Variants of a minibinder against a CobQ/CobB/MinD/ParA family protein

The target is a CobQ/CobB/MinD/ParA family nucleotide binding protein from Beijerinckiaceae.

Target sequence: MTARTFVFIVCSLSGRVGKTTAARLLGDYYLASRRDFRGFDTDAHEPDFALRFSERVAIADLNTIQGQMALIDPLLADDGVPKIVDLWHRTLEPFFAVIDNTGFIAEALARGVEPILLYVDDGTPRTAEVTARIAERYPDLRLILVENEIVEREAAPEARPLTAHSFRIGKLDPTLRATIDDPGFSLSRFMLAPPPDMSIVLRAALRDWVWRIFSQFKSFELRMTLSETEHLG

Starting binder sequence: SREAIDAVVEAFSRAQEKDSGREDARDFAEATRRLRRAFAGRPSPKMERIIRILEDGAEELMKDDPQPLADKAFERFIELMR

All structures, and every gain, loss or lack of change described here, are computed rather than measured.

In round 1, the predicted binding of the M47I variant parallels that of the starting design. Met47, in binder helix 3, rests against target Leu226 and Thr229, whereas the shorter, branched isoleucine reaches only Thr229. The contact with Leu226 appears dispensable, at least while the side chain stays hydrophobic. The starting sequence remains the working design.

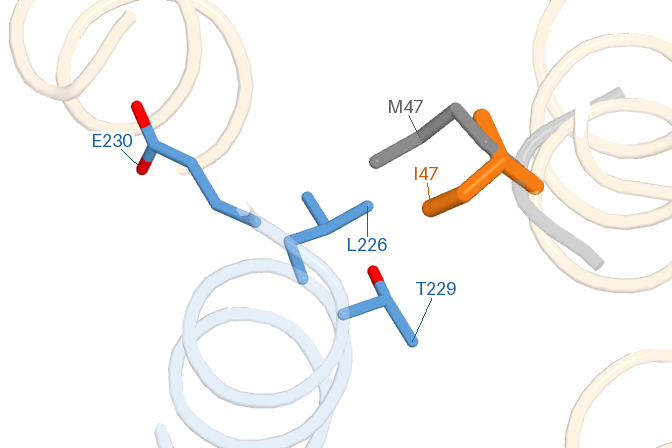
M47I beside target Leu226, Thr229 and Glu230, with the old side chain in gray, the new one in orange and target residues in blue. Each close-up shows one of several predicted models, with close polar atoms joined by dashes; the text counts only contacts that most of the models share.

Round 2 tests I5W, and the predicted verdict is a severely impaired binder. Ile5, in binder helix 1, lies against target Leu226 and Glu230. With tryptophan there, the binder cannot be placed reliably on the target, so the new contacts are unknown. The indole ring is plausibly too bulky for the space that isoleucine fills, and Ile5 is retained.

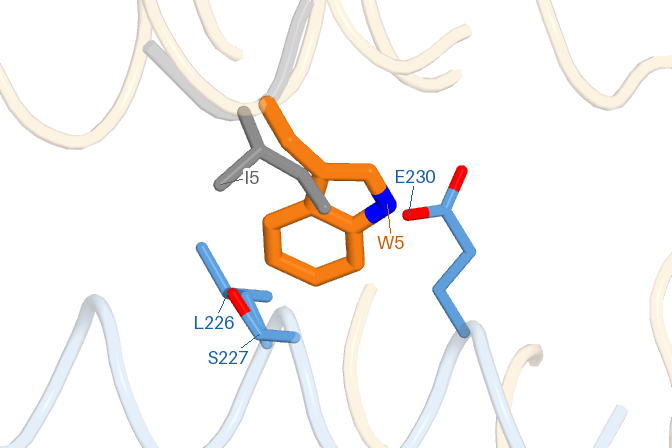
I5W laid onto the earlier design's pose, near target Leu226, Ser227 and Glu230.

As a result of V9E in round 3, predicted affinity decreases sharply. Val9, one turn further along binder helix 1, nestles against target Ser219 and Arg223, and the variant yields no trustworthy bound arrangement. Although glutamate could in principle pair with that arginine, the likelier reading is that a longer, charged side chain is costly to bury here. The edit is dropped.

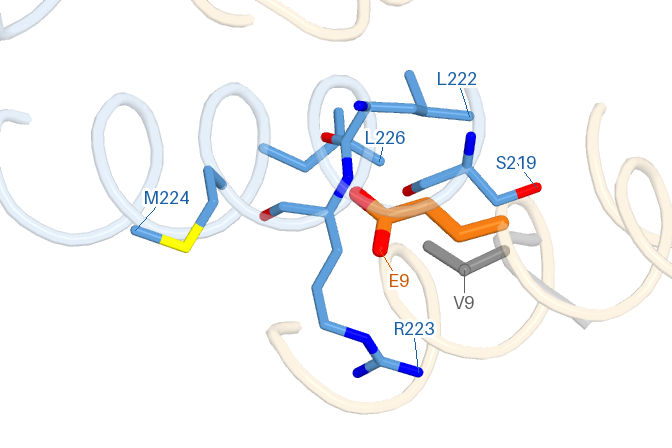
V9E superimposed on the earlier design's pose, with target Ser219, Leu222, Arg223 and Leu226.

In round 4, Q16L is expected to make the binder superior to the working design. Gln16, in binder helix 1, hydrogen bonds to target Ser215 and Ser219. Leucine gives up those bonds but stays against Ser215, adds packing with target Trp211 and Lys218, and forms a hydrogen bond to Trp211 through its own backbone. Covering the indole and the aliphatic part of the lysine may be worth more than polar bonds for which water competes. Q16L is carried forward.

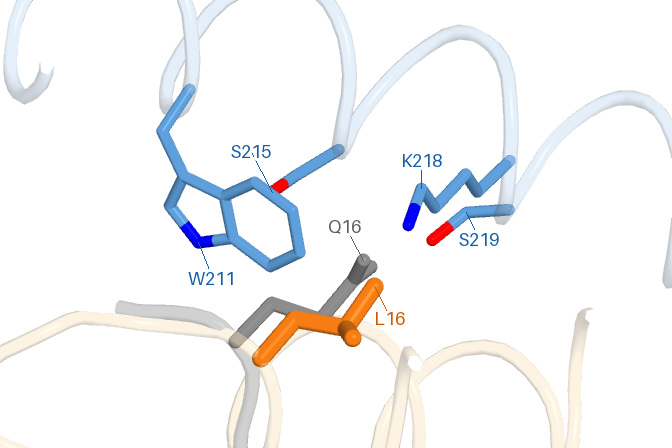
Q16L among target Trp211, Ser215, Lys218 and Ser219.

As for K18V in round 5, the modelled binder ends up binding about as well as before. In the working design, the binder's loop residue Lys18 only grazes target Asp208, while valine sits more closely against it. Elsewhere, binder Phe74, Ile78 and Met81 gain contacts with target Trp211, Ser33 and Lys218, respectively, and binder Phe77 loses target Leu222. These rearrangements bring no evident net benefit, so Lys18 stays.

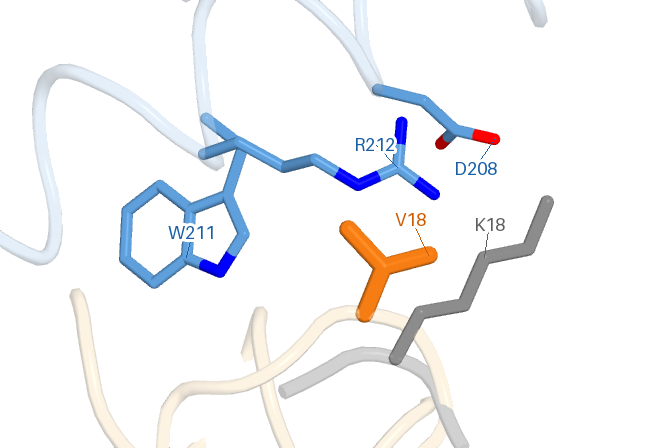
K18V near target Asp208, Trp211 and Arg212.

Round 6 introduces E17A, and its computed consequence for complex formation is a gain. Neither glutamate nor alanine at this binder loop position keeps a lasting contact with the target, although binder Gln67 now meets target Trp211. The effect seems indirect, perhaps arising from how the loop sits once the charge is removed. E17A joins Q16L in the working design.

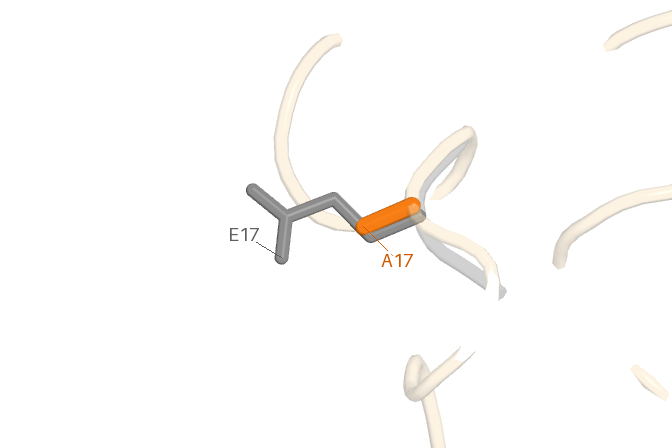
E17A in a binder loop, with no target residue close enough to be drawn.

In round 7, the K46R variant underperforms the working design in predicted binding. Lys46, in binder helix 3, hydrogen bonds to the backbone of target Thr2 and leans on Thr229, and arginine keeps only the latter contact. Binder Ser1 gains a hydrogen bond to target Glu230, but binder Gln67, Phe74 and Met81 lose touch with target Trp211, Glu221 and Ala3, respectively. Since the charge is unchanged, the broader guanidinium group may simply fit less well. Lys46 is kept.

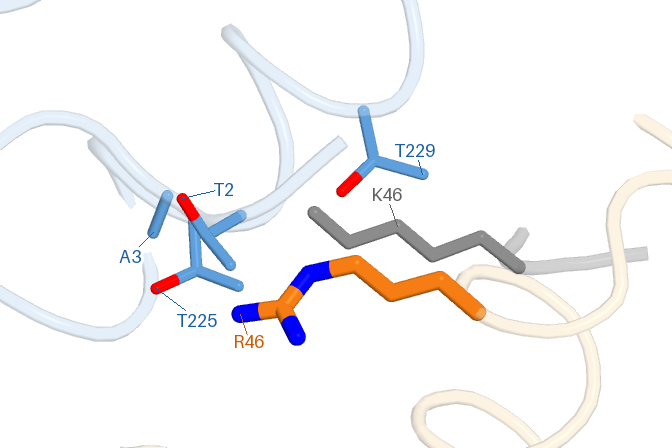
K46R with target Thr2, Ala3, Thr225 and Thr229.

Round 8 tests D64G, and the predicted verdict is a greatly improved binder. This binder loop position makes no sustained contact with the target before or after the edit, so the contacts do not explain the result. Glycine permits backbone angles that other residues disfavor, which might help the loop position helix 4. The working design now carries Q16L/E17A/D64G.

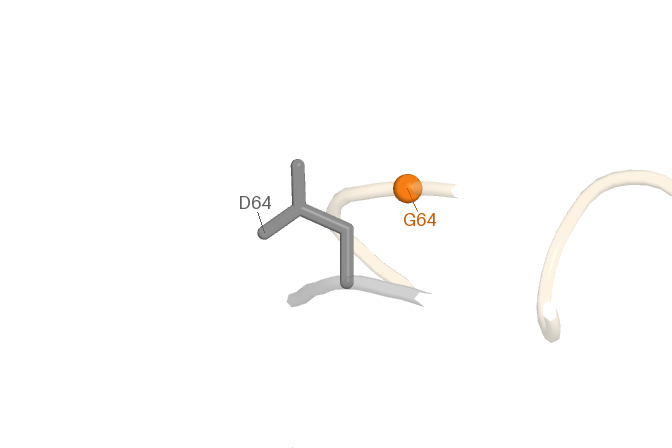
D64G in a binder loop, with no target residue near enough to appear.

With F39I in round 9, predicted affinity holds. Phe39, in binder helix 2, touches target Glu230, whereas isoleucine finds no consistent partner on the target. An aromatic ring lying against a charged side chain probably contributes little here. The edit is not adopted.

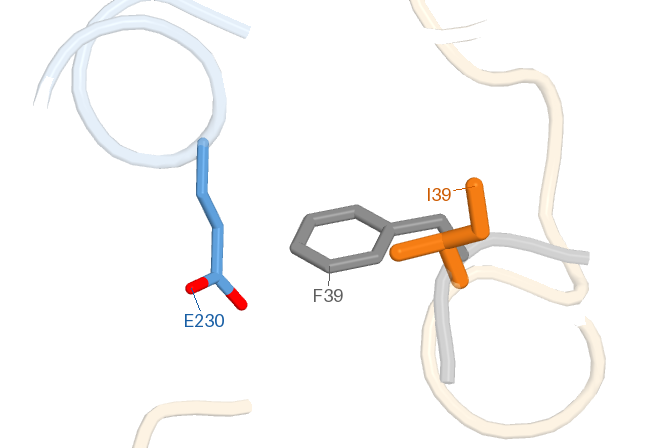
F39I next to target Glu230.

In round 10, F74H is expected to leave the binder far inferior to the working design. Phe74, in binder helix 4, lies across target Lys218 and Glu221, and histidine retains only Lys218. Both target residues are charged at their tips, but their methylene groups offer a nonpolar surface, which the phenyl ring presumably covers better than the smaller, polar imidazole. Phe74 remains.

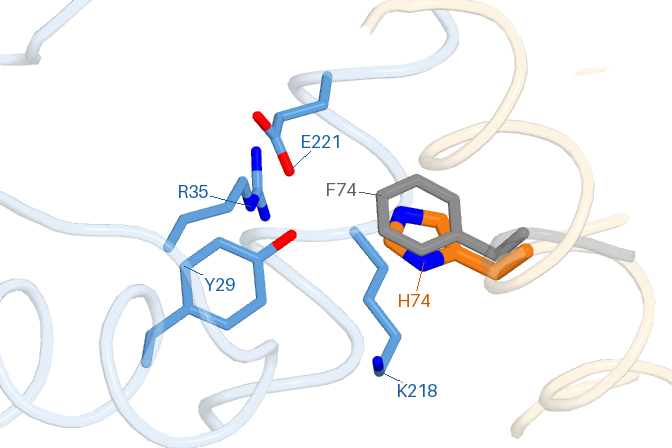
F74H among target Tyr29, Arg35, Lys218 and Glu221.

As for F12H in round 11, the modelled binder ends up binding much worse. Phe12, in binder helix 1, spans target Lys218, Ser219 and Leu222, of which histidine reaches only Leu222. Binder Ile50 gains contact with target Thr229, while binder Gln67 and Phe77 part from target Trp211 and Glu221, respectively. A ring alone appears insufficient, suggesting that the size and hydrophobicity of phenylalanine matter. The edit is set aside.

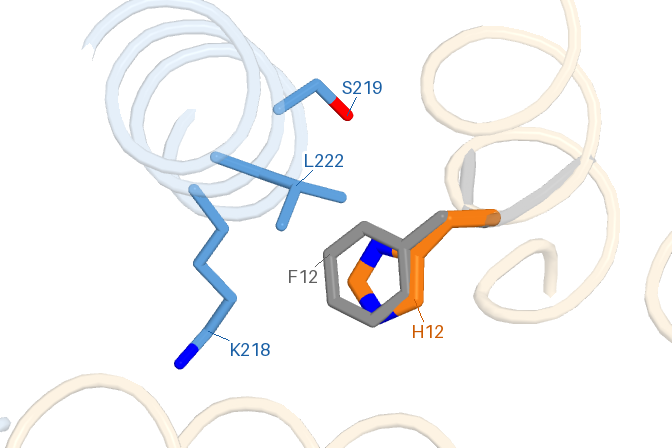
F12H facing target Lys218, Ser219 and Leu222.

Round 12 introduces F12N, and its computed consequence for complex formation is a large loss. Like histidine, asparagine keeps target Leu222 but gives up Lys218 and Ser219. Binder Ile50 again meets target Thr229, and this time binder Leu16 and Phe74 lose target Ser215 and Glu221, respectively. Both replacements are smaller and more polar than phenylalanine, consistent with a site that needs broad nonpolar coverage. Phe12 is retained.

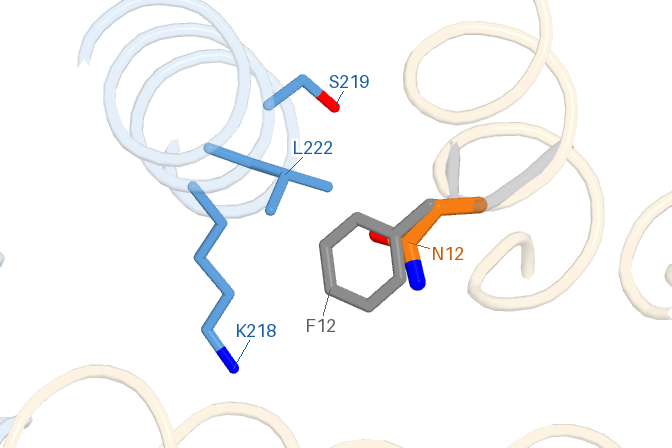
F12N facing target Lys218, Ser219 and Leu222.

In round 13, the predicted binding of the L80Q variant matches that of the working design. Leu80, in binder helix 4, merely brushes target Met1, and glutamine makes no persistent contact. Binder Phe77 also loses target Glu221, without apparent cost. Position 80 seems peripheral enough to accept a polar side chain, but the working design is left as it is.

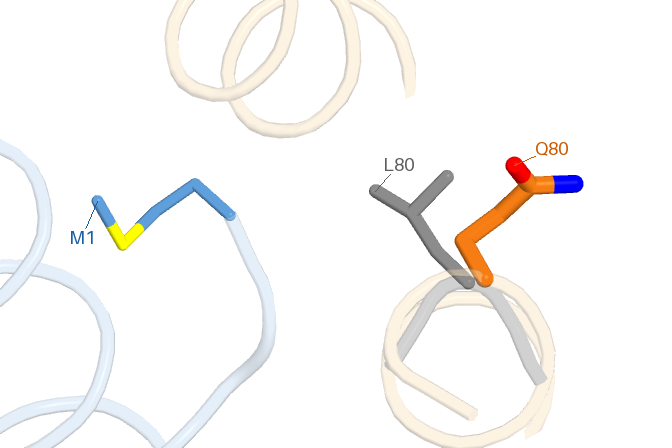
L80Q near target Met1.

Round 14 tests I50E, and the predicted verdict is a strongly impaired binder. Ile50, in binder helix 3, is only in light contact with target Thr225, Leu226 and Thr229. Glutamate presses against Thr225, and the binder shifts on the target. Binder Leu35 picks up target Leu226 and binder Phe74 picks up target Met191 and Trp211, while binder Val9, Leu16 and Gln67 lose target Ser219, Lys218 and Trp211, respectively. A charge in this probably sheltered position may disturb the whole interface, even though isoleucine itself makes little contact. Ile50 stays.

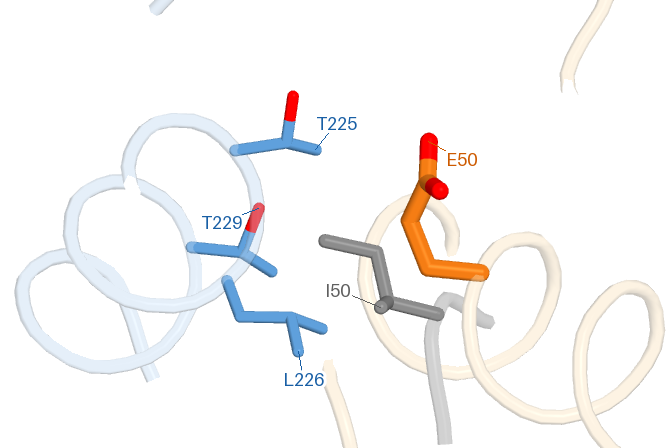
I50E beside target Thr225, Leu226 and Thr229.

Following R2M in round 15, predicted affinity is essentially unchanged. Arg2, in binder helix 1, skims target Glu230, and methionine makes similarly faint contact with target Ser227 and Glu230. The positive charge appears to add little at this edge of the interface, and the edit is not taken up.

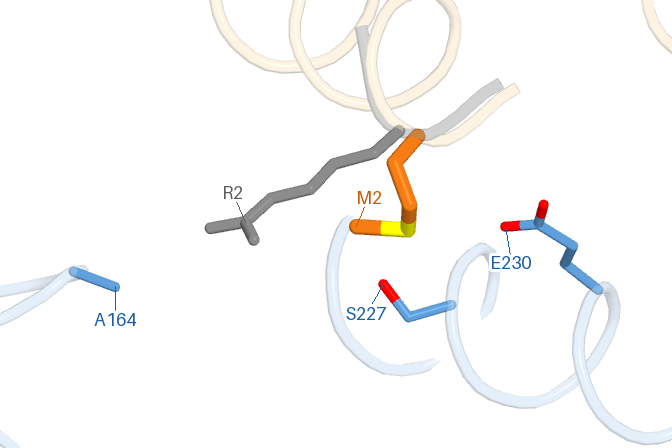
R2M with target Ala164, Ser227 and Glu230.

The best design overall is Q16L/E17A/D64G, which is predicted to bind far better than the starting design and has a confidently modelled interface.

Final binder sequence: SREAIDAVVEAFSRALAKDSGREDARDFAEATRRLRRAFAGRPSPKMERIIRILEDGAEELMKGDPQPLADKAFERFIELMR

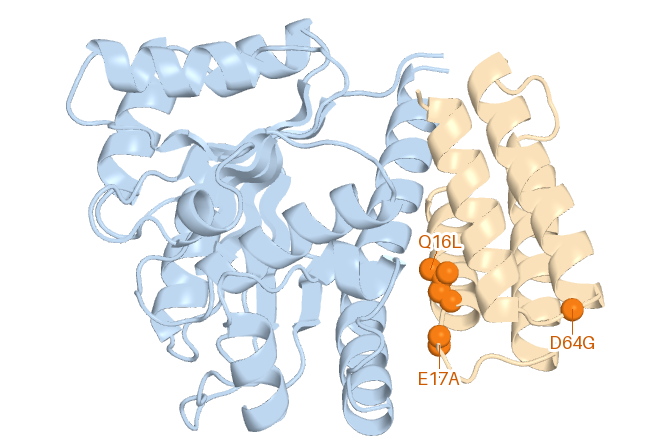
The whole final complex, with the target in pale blue, the binder in pale orange and the Q16L/E17A/D64G positions as orange spheres.

Taken together, the predictions favor a binder that lays nonpolar side chains along the target's helical stretch from Trp211 to Glu230. Binder positions 12 and 74 favor phenylalanine, the former over target Lys218, Ser219 and Leu222 and the latter over Lys218 and Glu221. At binder position 16, leucine against target Trp211, Ser215 and Lys218 is preferred to a hydrogen-bonding glutamine. Compact aliphatic residues suit binder positions 5, 9 and 50, and lysine is preferred to arginine at 46. Away from direct contact, alanine at 17 and especially glycine at 64 are favored over the acidic residues in those binder loops. The final model also has salt bridges from binder Asp6 to target Arg223 and from binder Asp71 to target Lys218, and binder Leu54 and Phe77 touch target Leu222, although no edit tests these binder positions.

The predictions disfavor a bulky ring at binder position 5, a negative charge at 9 or 50, and smaller polar replacements for Phe12 or Phe74. They are indifferent to the edits tried at binder positions 2, 18, 39, 47 and 80, which suggests some latitude there, provided the nonpolar center of the interface is preserved.